Biochemist: The target is ATP synthase subunit delta from Parachlamydia, or possibly one domain of it: MKRALSLQYAKALFRSTDALEQLNQWQSHLKAFEDMLKQSSDFQRFLISTQFSQEEKKRVLQKCYKDHFDLKFLDFIAYIVKQQKLSHLPLIIQEFSRMLNEKAGVLQAELVTAHPMDPKIIEDLKEKLKKAYQKEIKMDQQINPSIIGGGVLTIGNQMWDFSIKSRLKQMKQTLLTEIRQES

The starting minibinder is: MSKKSKKKSDESLDKFVDKYLKKFKKLVDKDDKKSIIELIADLKKDGSRYGLIIYILFKPAYSLYKKKKKKKQ

Modelled complex:
């Protein structure tokens, strides 16, 4: 329910333009505004206060921040404030960023290993994945010592488990079959 | 609320913001960090409800200005 509403707010802003550059700018604006809220509880209290009309809050936001944020973005923020959904901003950012990555042709990949990997090996893996998927790869690496050898690579809806818990011969056969079928 | 009620508060938040925003922008254009800090401190010290609200608004605005300045360099 909270995620569904946050998705609708994110969609409203996302679909108001087709320009990838504008969407990247708005992602940056959303993150900056969230940081302002985190750094100042007084700023957050001002925005949710009932002492001022929503029009006064909108005008003040526009006057004070138009040199840093475009007016369409500030109108969007003012609308969220008017709807009393400012607490949804973290989820709105999450959903907006997910849609932006999809449009930009960026695949999110997570690599979990027992030990830190050589950066050269990680770069080779990114390059091979980029060629295989024809998309840019955003790789997050995580170390989990509980993995007994090997690692786990997750891309989109697929997971490749190379840990010792996965039998080596089955893992090799599974990878070959899935790569062939996915293509 | 009627239109006359809002006009009777002519020293409304909007007018108060306009007064200090002009001064703030002039100091930012000059890159006068000391005077900006003094202006923000004076607004907090003012003690009026509107002074405190403008302090709350200008502190994040100055933080954004500092980030923009670093990015240019």
């Amino acid at each position: 329910m909270k995620r569904a509403l946050s998705l609708q707010y994110a969609k409203a802003l996302f679909r108001s333009t087709d320009a990838l550059e504008q969407l990247n700018q708005w992602q940056s604006h959303l993150k900056a505004f969230e940081d302002m809220l985190k750094q100042s509880s007084d700023f957050q209290r001002f925005l949710i206060s009932t002492q001022f009309s929503q029009e006064e809050k909108k005008r003040v936001l526009q006057k004070c921040y138009k040199d840093h944020f475009d007016l369409k973005f500030l109108d969007f923020i003012a609308y969220i404030v008017k709807q009393q959904k400012l607490s949804h901003l973290p989820l709105i950012i999450q959903e907006f960023s997910r849609m932006l990555n999809e449009k930009a042709g960026v695949l999110q990949a997570e690599l979990v290993t027992a030990h830190p990997m050589d950066p050269k090996i990680i770069e080779d893996l990114k390059e091979k994945l980029k060629k295989a998927y024809q998309k840019e790869i955003k790789m997050d690496q995580q170390i989990n010592p509980s993995i007994i050898g090997g690692g786990v690579l997750t891309i989109g809806n697929q997971m490749w488990d190379f840990s010792i818990k996965s039998r080596l011969k089955q893992m090799k056969q599974t990878l070959l079959t899935e790569i062939r079928q996915e293509s | 609320m009627s239109k006359k009620s809002k006009k009777k508060s002519d020293e409304s938040l909007d007018k108060f913001v306009d007064k200090y925003l002009k001064k703030f922008k002039k100091l930012v254009d000059k890159d006068d960090k000391k005077s900006i800090i003094e202006l923000i401190a004076d607004l907090k010290k003012d003690g009026s409800r509107y002074g405190l609200i403008i302090y709350i608004l200008f502190k994040p605005a100055y933080s954004l200005y500092k980030k923009k300045k670093k990015k240019k360099q």

Where do they meet?

Structural biologist: Every structure and outcome here is computed, and nothing is measured. The target offers a nonpolar patch including Met36, Phe43, Phe46, Phe52, Val60, Cys64 and Tyr65, bordered by charged residues such as Glu55, Glu56, Arg59 and Lys63. The binder's third helix lies on the patch, while Asp14 and Asp18 of its first helix form salt bridges with target Arg59 and Lys63.

Biochemist: Taking each mutation as a change to the binder, how does p.Leu21Ile compare with the start?

Structural biologist: It is predicted to be tolerated. This first-helix side chain trades contact with target Lys63 for Cys64, and a few contacts appear elsewhere. Similar nonpolar bulk seems to serve equally well, and the start remains the running best.

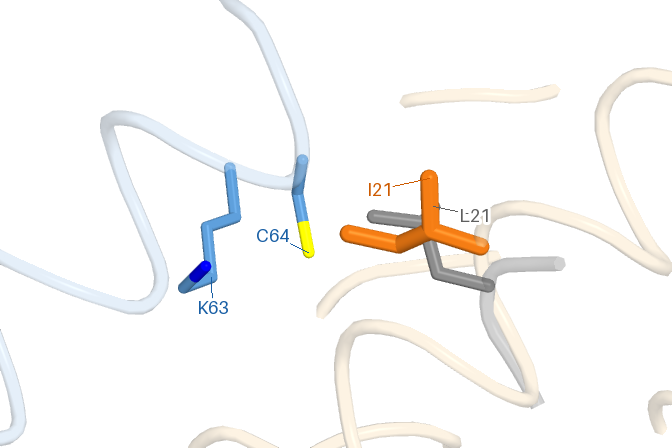
Binder p.Leu21Ile near target Lys63 and Cys64, with the old side chain gray, the new one orange and target residues blue. The close-ups each come from a single predicted structure, whose polar contacts are dashed; only those that persist from model to model count as bonds in the text.

Biochemist: What about p.Leu57Gly, in the third helix?

Structural biologist: That is computed to be unfavorable. Leucine rests against target Phe46, Val60 and Cys64 and makes a backbone hydrogen bond to target Tyr65. With glycine, no reliable complex emerges, perhaps because it offers no side chain and loosens the helix.

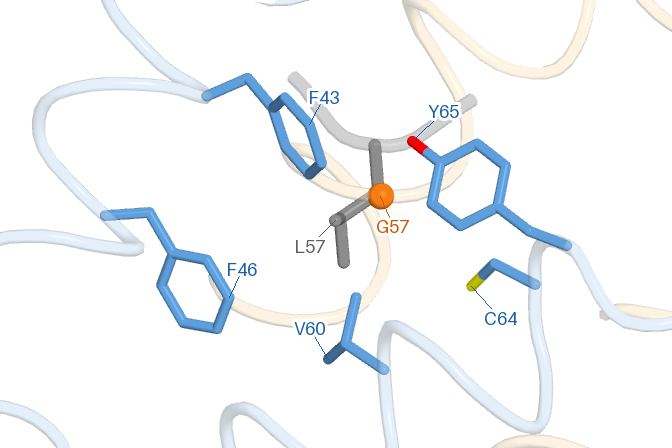
Binder p.Leu57Gly with target Phe43, Phe46, Val60, Cys64 and Tyr65.

Biochemist: And p.Tyr65Lys, further along that helix?

Structural biologist: The candidate is inferior by the score. The binder's tyrosine only grazes target His68, yet lysine leaves the docking uncertain. So faint a contact does not explain the loss.

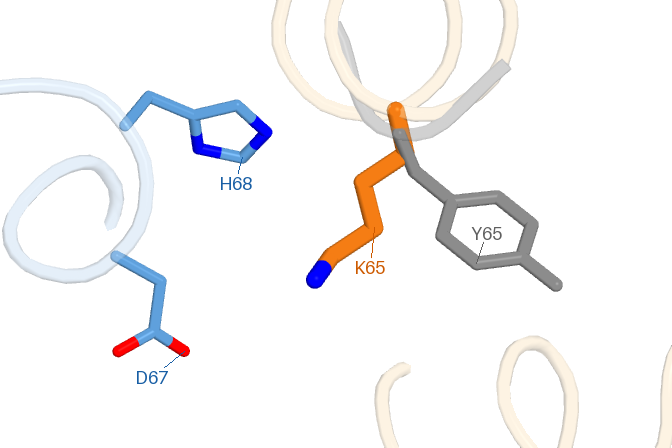
Binder p.Tyr65Lys beside target Asp67 and His68.

Biochemist: How does p.Leu57Ala fare?

Structural biologist: It is predicted to be strongly advantageous and becomes the running best. Alanine keeps the Cys64 contact and the backbone hydrogen bond to target Tyr65, but gives up Phe46 and Val60. Binder Leu13 and Leu21 also lose contacts, so the gain does not come from touching more. A methyl group may let the helix seat more comfortably, while supplying the packing and helical preference that glycine lacks.

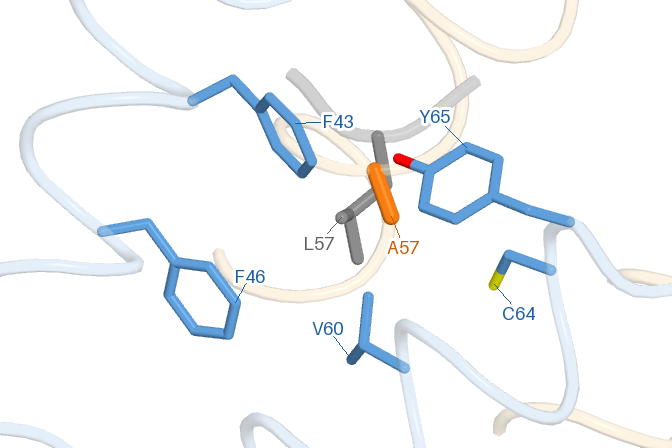
Binder p.Leu57Ala among target Phe43, Phe46, Val60, Cys64 and Tyr65.

Biochemist: From there, what does p.Ala57Ser do?

Structural biologist: It is predicted to be highly deleterious. The backbone hydrogen bond survives, but packing against target Cys64 disappears. A hydroxyl is probably costly to bury on this nonpolar surface, so alanine stays.

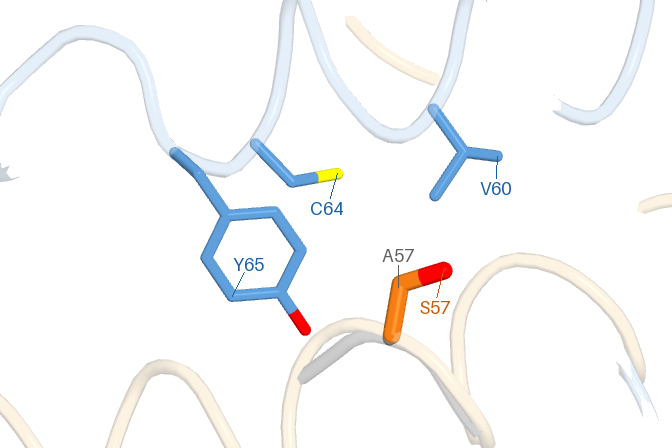
Binder p.Ala57Ser with target Val60, Cys64 and Tyr65.

Biochemist: Is there an effect from p.Asp10Leu, in the first helix?

Structural biologist: The mutation is predicted to be neutral and is not kept. Aspartate sits against target Glu55, putting like charges together. Leucine maintains the contact without the charge, which suggests that any repulsion costs little.

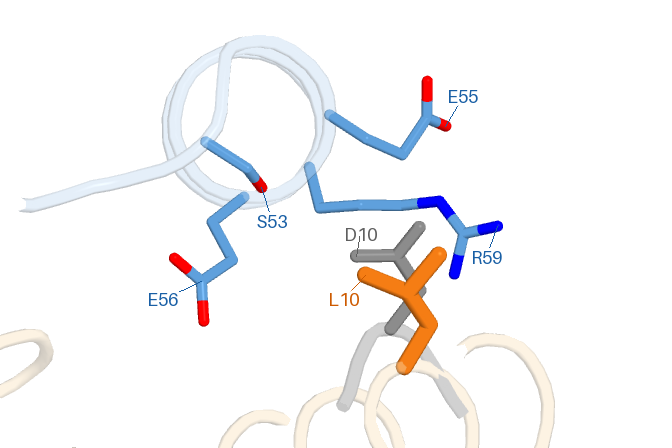
Binder p.Asp10Leu near target Ser53, Glu55, Glu56 and Arg59.

Biochemist: What happens with p.Val17Phe, on the same helix?

Structural biologist: It is predicted to be tolerated, leaving the running best unchanged. Valine touches target Lys63, whereas the ring reaches Arg59, Val60 and Cys64 instead, and binder Ala57 picks up Val60. The broader contact brings no evident reward.

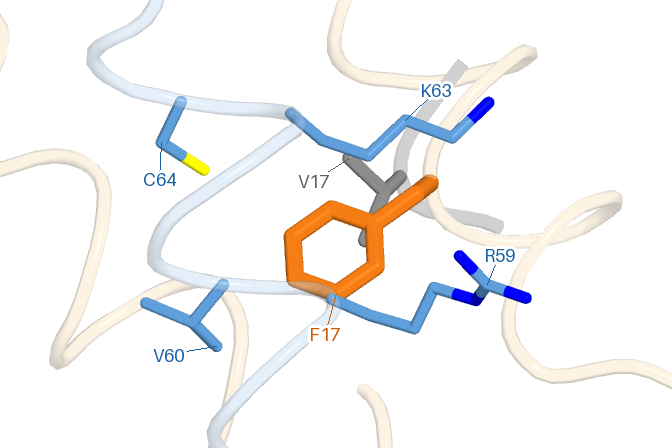
Binder p.Val17Phe with target Arg59, Val60, Lys63 and Cys64.

Biochemist: And p.Leu52Gly, in the third helix?

Structural biologist: That one is computed to be unfavorable. Leucine merely brushes target Phe52, and glycine has no consistent contact. Weakening of the binder's helix may matter more than that small loss.

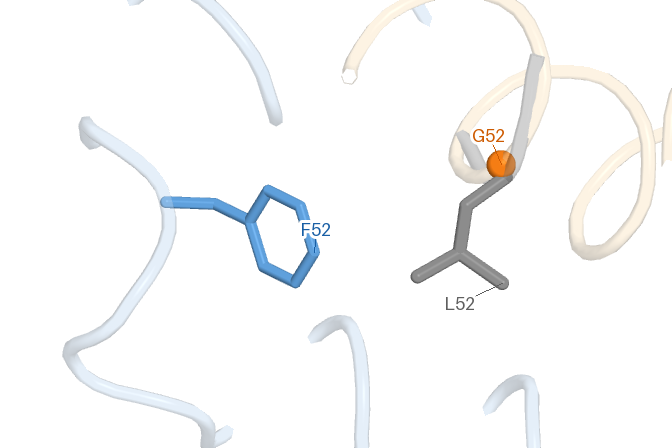
Binder p.Leu52Gly beside target Phe52.

Biochemist: What does p.Tyr65Asp give?

Structural biologist: A candidate that is far inferior by the score. As with lysine, the light touch on target His68 gives way to an uncertain placement. Both charges do poorly, hinting that the binder's tyrosine itself matters, though its contacts do not show how.

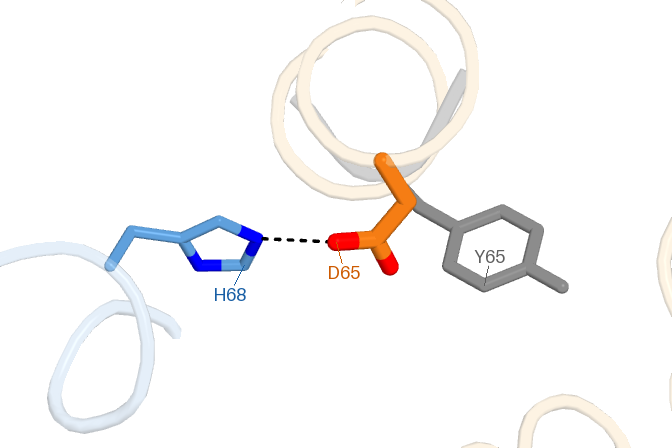
Binder p.Tyr65Asp next to target His68.

Biochemist: How about p.Val17Leu?

Structural biologist: It is predicted to be highly beneficial and joins Ala57 in the running best. Leucine retains target Lys63 and adds Arg59, while binder Leu21 regains Lys63. Those long charged side chains have nonpolar stems, which leucine may cover better than the shorter valine or the phenylalanine that loses Lys63. Leucine also favors helices more than valine does.

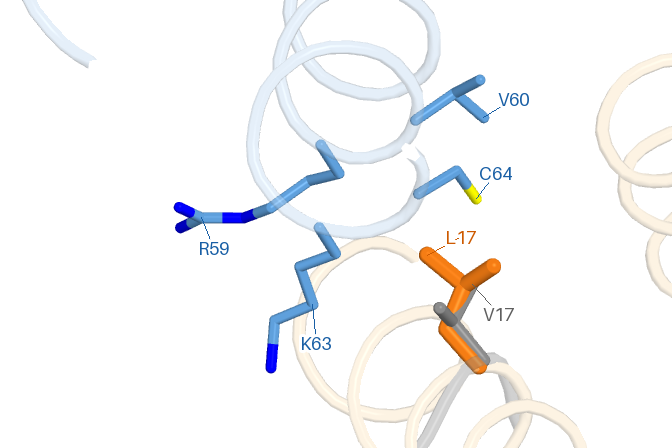
Binder p.Val17Leu with target Arg59, Val60, Lys63 and Cys64.

Biochemist: On that background, what of p.Lys25Tyr?

Structural biologist: It is predicted to be neutral, so lysine stays. In the running best, this first-helix lysine lies near the like charge of target Lys66. Tyrosine removes that pairing but only skims Lys63, Cys64 and Asp67, apparently too lightly to matter.

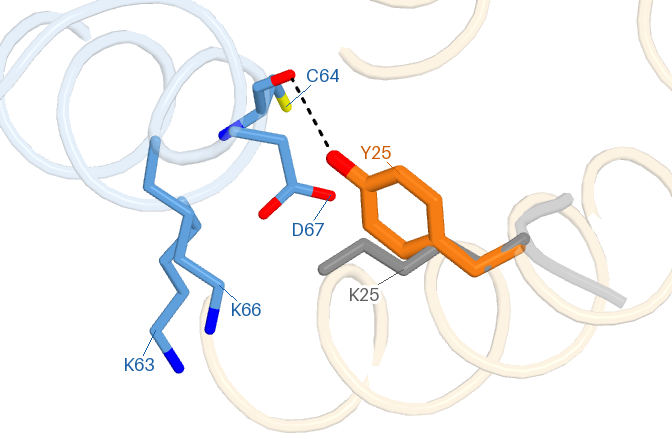
Binder p.Lys25Tyr near target Lys63, Cys64, Lys66 and Asp67.

Biochemist: And p.Ala57Ser, now with Leu17 present?

Structural biologist: Again it is predicted to be severely damaging. Alanine here packs against target Val60 and Cys64, and serine loses both while keeping the backbone hydrogen bond. A new contact between binder Leu64 and target Tyr65 does not compensate. This reinforces the inference that the spot prefers a nonpolar group.

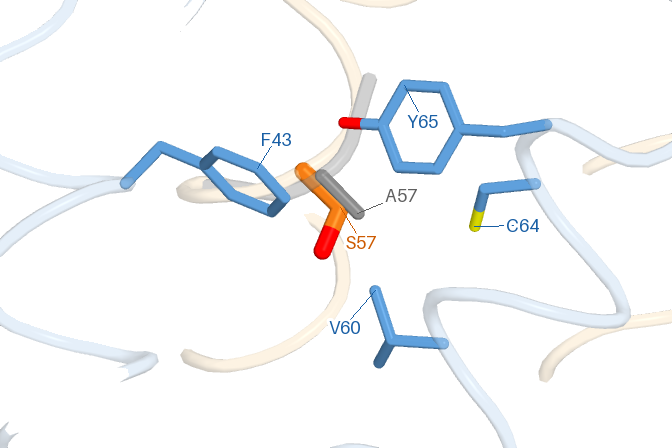
Binder p.Ala57Ser among target Phe43, Val60, Cys64 and Tyr65.

Biochemist: What is the result of p.Leu13Glu, in the first helix?

Structural biologist: It is computed to be very unfavorable. Leucine lies against target Glu56, and with glutamate the binder has no dependable placement. Repulsion is possible, but so is the simple loss of nonpolar packing.

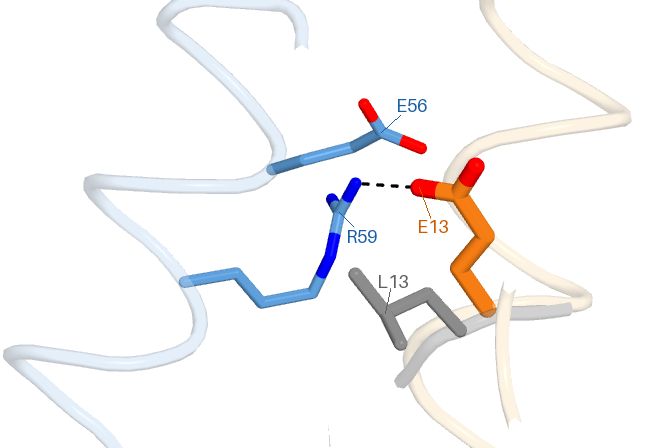
Binder p.Leu13Glu near target Glu56 and Arg59.

Biochemist: Where does p.Tyr65Gly land?

Structural biologist: It is much inferior by the score, although the faint contact with target His68 persists. Since lysine, aspartate and glycine all fare poorly, the tyrosine may support the binder's own fold. The interface contacts cannot settle that.

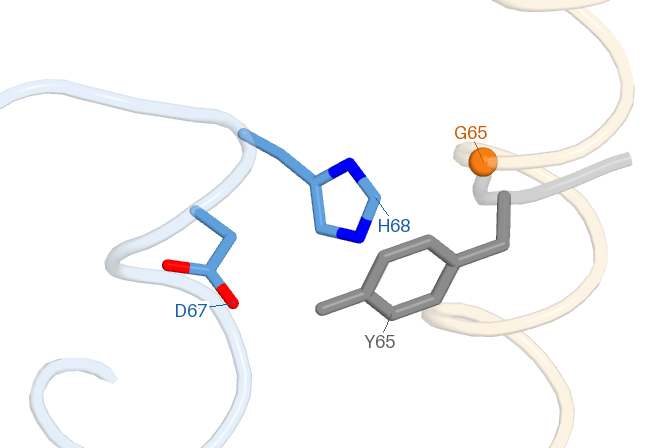
Binder p.Tyr65Gly beside target Asp67 and His68.

Biochemist: What about p.Ile53Gln, in the third helix?

Structural biologist: That mutation is predicted to be strongly deleterious. Isoleucine nestles against target Phe46, Phe52 and Glu56, whereas glutamine yields no trustworthy complex. A polar amide is probably a poor partner for those aromatic rings.

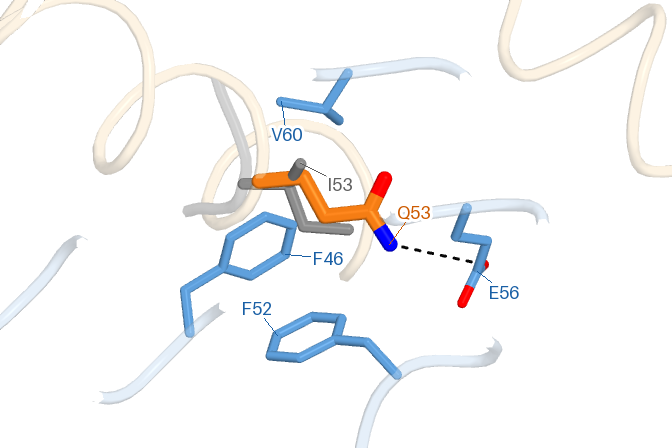
Binder p.Ile53Gln with target Phe46, Phe52, Glu56 and Val60.

Biochemist: And p.Leu13Arg?

Structural biologist: It is predicted to be highly damaging. Arginine could in principle pair with target Glu56, which leucine touches, but no convincing arrangement appears. With both charges faring badly, the likelier requirement is a nonpolar side chain.

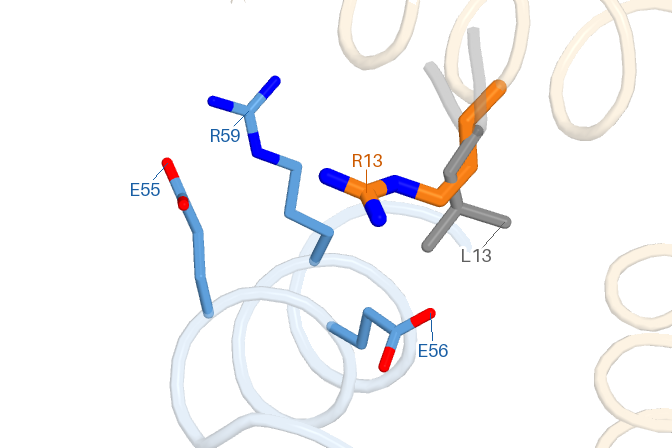
Binder p.Leu13Arg near target Glu55, Glu56 and Arg59.

Biochemist: How does p.Asp10Asn compare?

Structural biologist: It is predicted to be tolerated and is not carried forward. Asparagine sheds the negative charge and only brushes target Glu55, while binder Phe58 loses contact with target Cys64. As with leucine here, removing the like-charge pairing makes little difference.

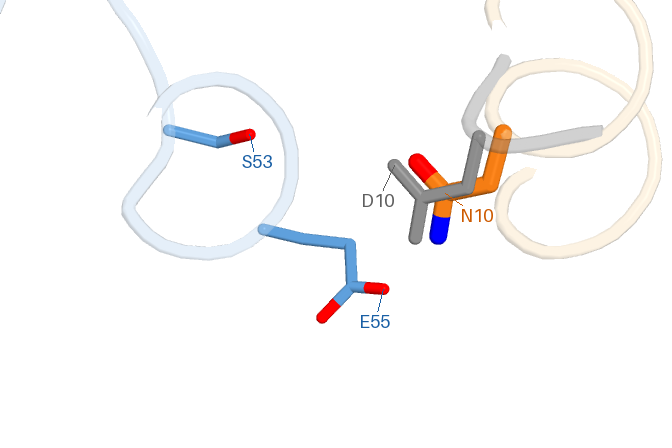
Binder p.Asp10Asn beside target Ser53 and Glu55.

Biochemist: What does p.Leu21Ala do?

Structural biologist: It is computed to be sharply unfavorable. Leucine packs against target Lys63 and Cys64, while alanine scarcely reaches Lys63. Binder Leu17 and Asp18 gain contacts, but binder Asp10 also nears the like charge of target Glu56. Given that isoleucine is tolerated, this position seems to need nonpolar bulk.

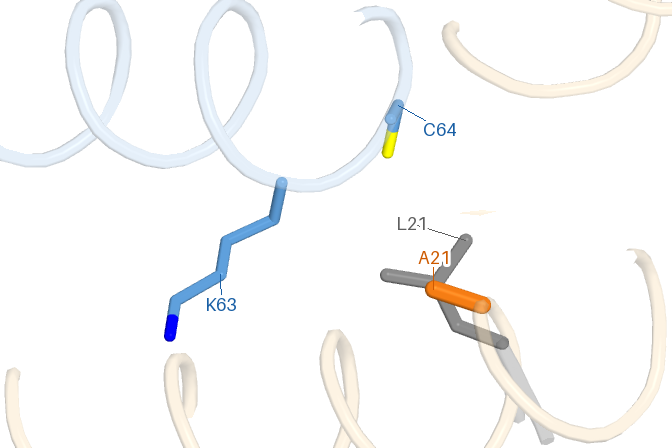
Binder p.Leu21Ala with target Lys63 and Cys64.

Biochemist: Which design is best overall?

Structural biologist: The one carrying p.Val17Leu + p.Leu57Ala, which is far superior to the start by the score and has a confidently predicted interface: MSKKSKKKSDESLDKFLDKYLKKFKKLVDKDDKKSIIELIADLKKDGSRYGLIIYIAFKPAYSLYKKKKKKKQ

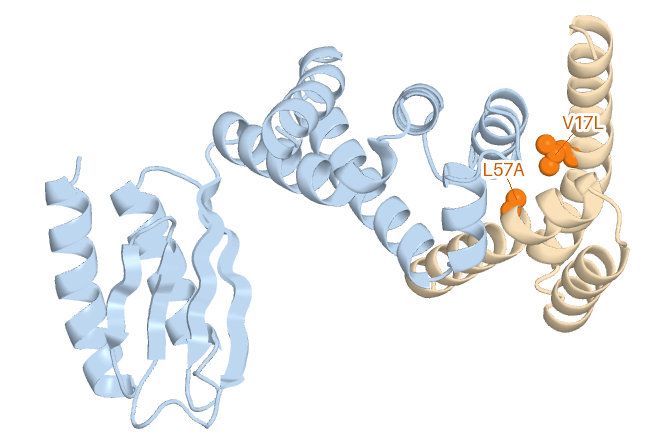
The whole final complex, with the target pale blue, the binder pale orange and side chains that differ from the start as orange spheres.

Biochemist: So what does this target want from a binder?

Structural biologist: The predictions favor nonpolar side chains of the right size. On the binder's third helix, that means a small Ala57 against target Val60 and Cys64, and a larger Ile53 against Phe46 and Phe52. On its first helix, they favor Leu17 along target Arg59 and Lys63, leucine or isoleucine at position 21, and Leu13 beside target Glu56.

Binder Ile56, Pro60, Ala61 and Leu64 extend the nonpolar face, while Asp14, Asp18 and Arg49 form salt bridges with target Arg59, Lys63 and Glu56, respectively. None of these is varied, so their individual importance is untested.

The predictions disfavor serine or glycine at binder position 57, glutamine at 53, either charge at 13 and alanine at 21. They also favor keeping the binder's Leu52 and Tyr65, despite their scant contact with the target. Relieving like charges at binder positions 10 and 25 offers little, and a bigger side chain is expected to help only where it fits.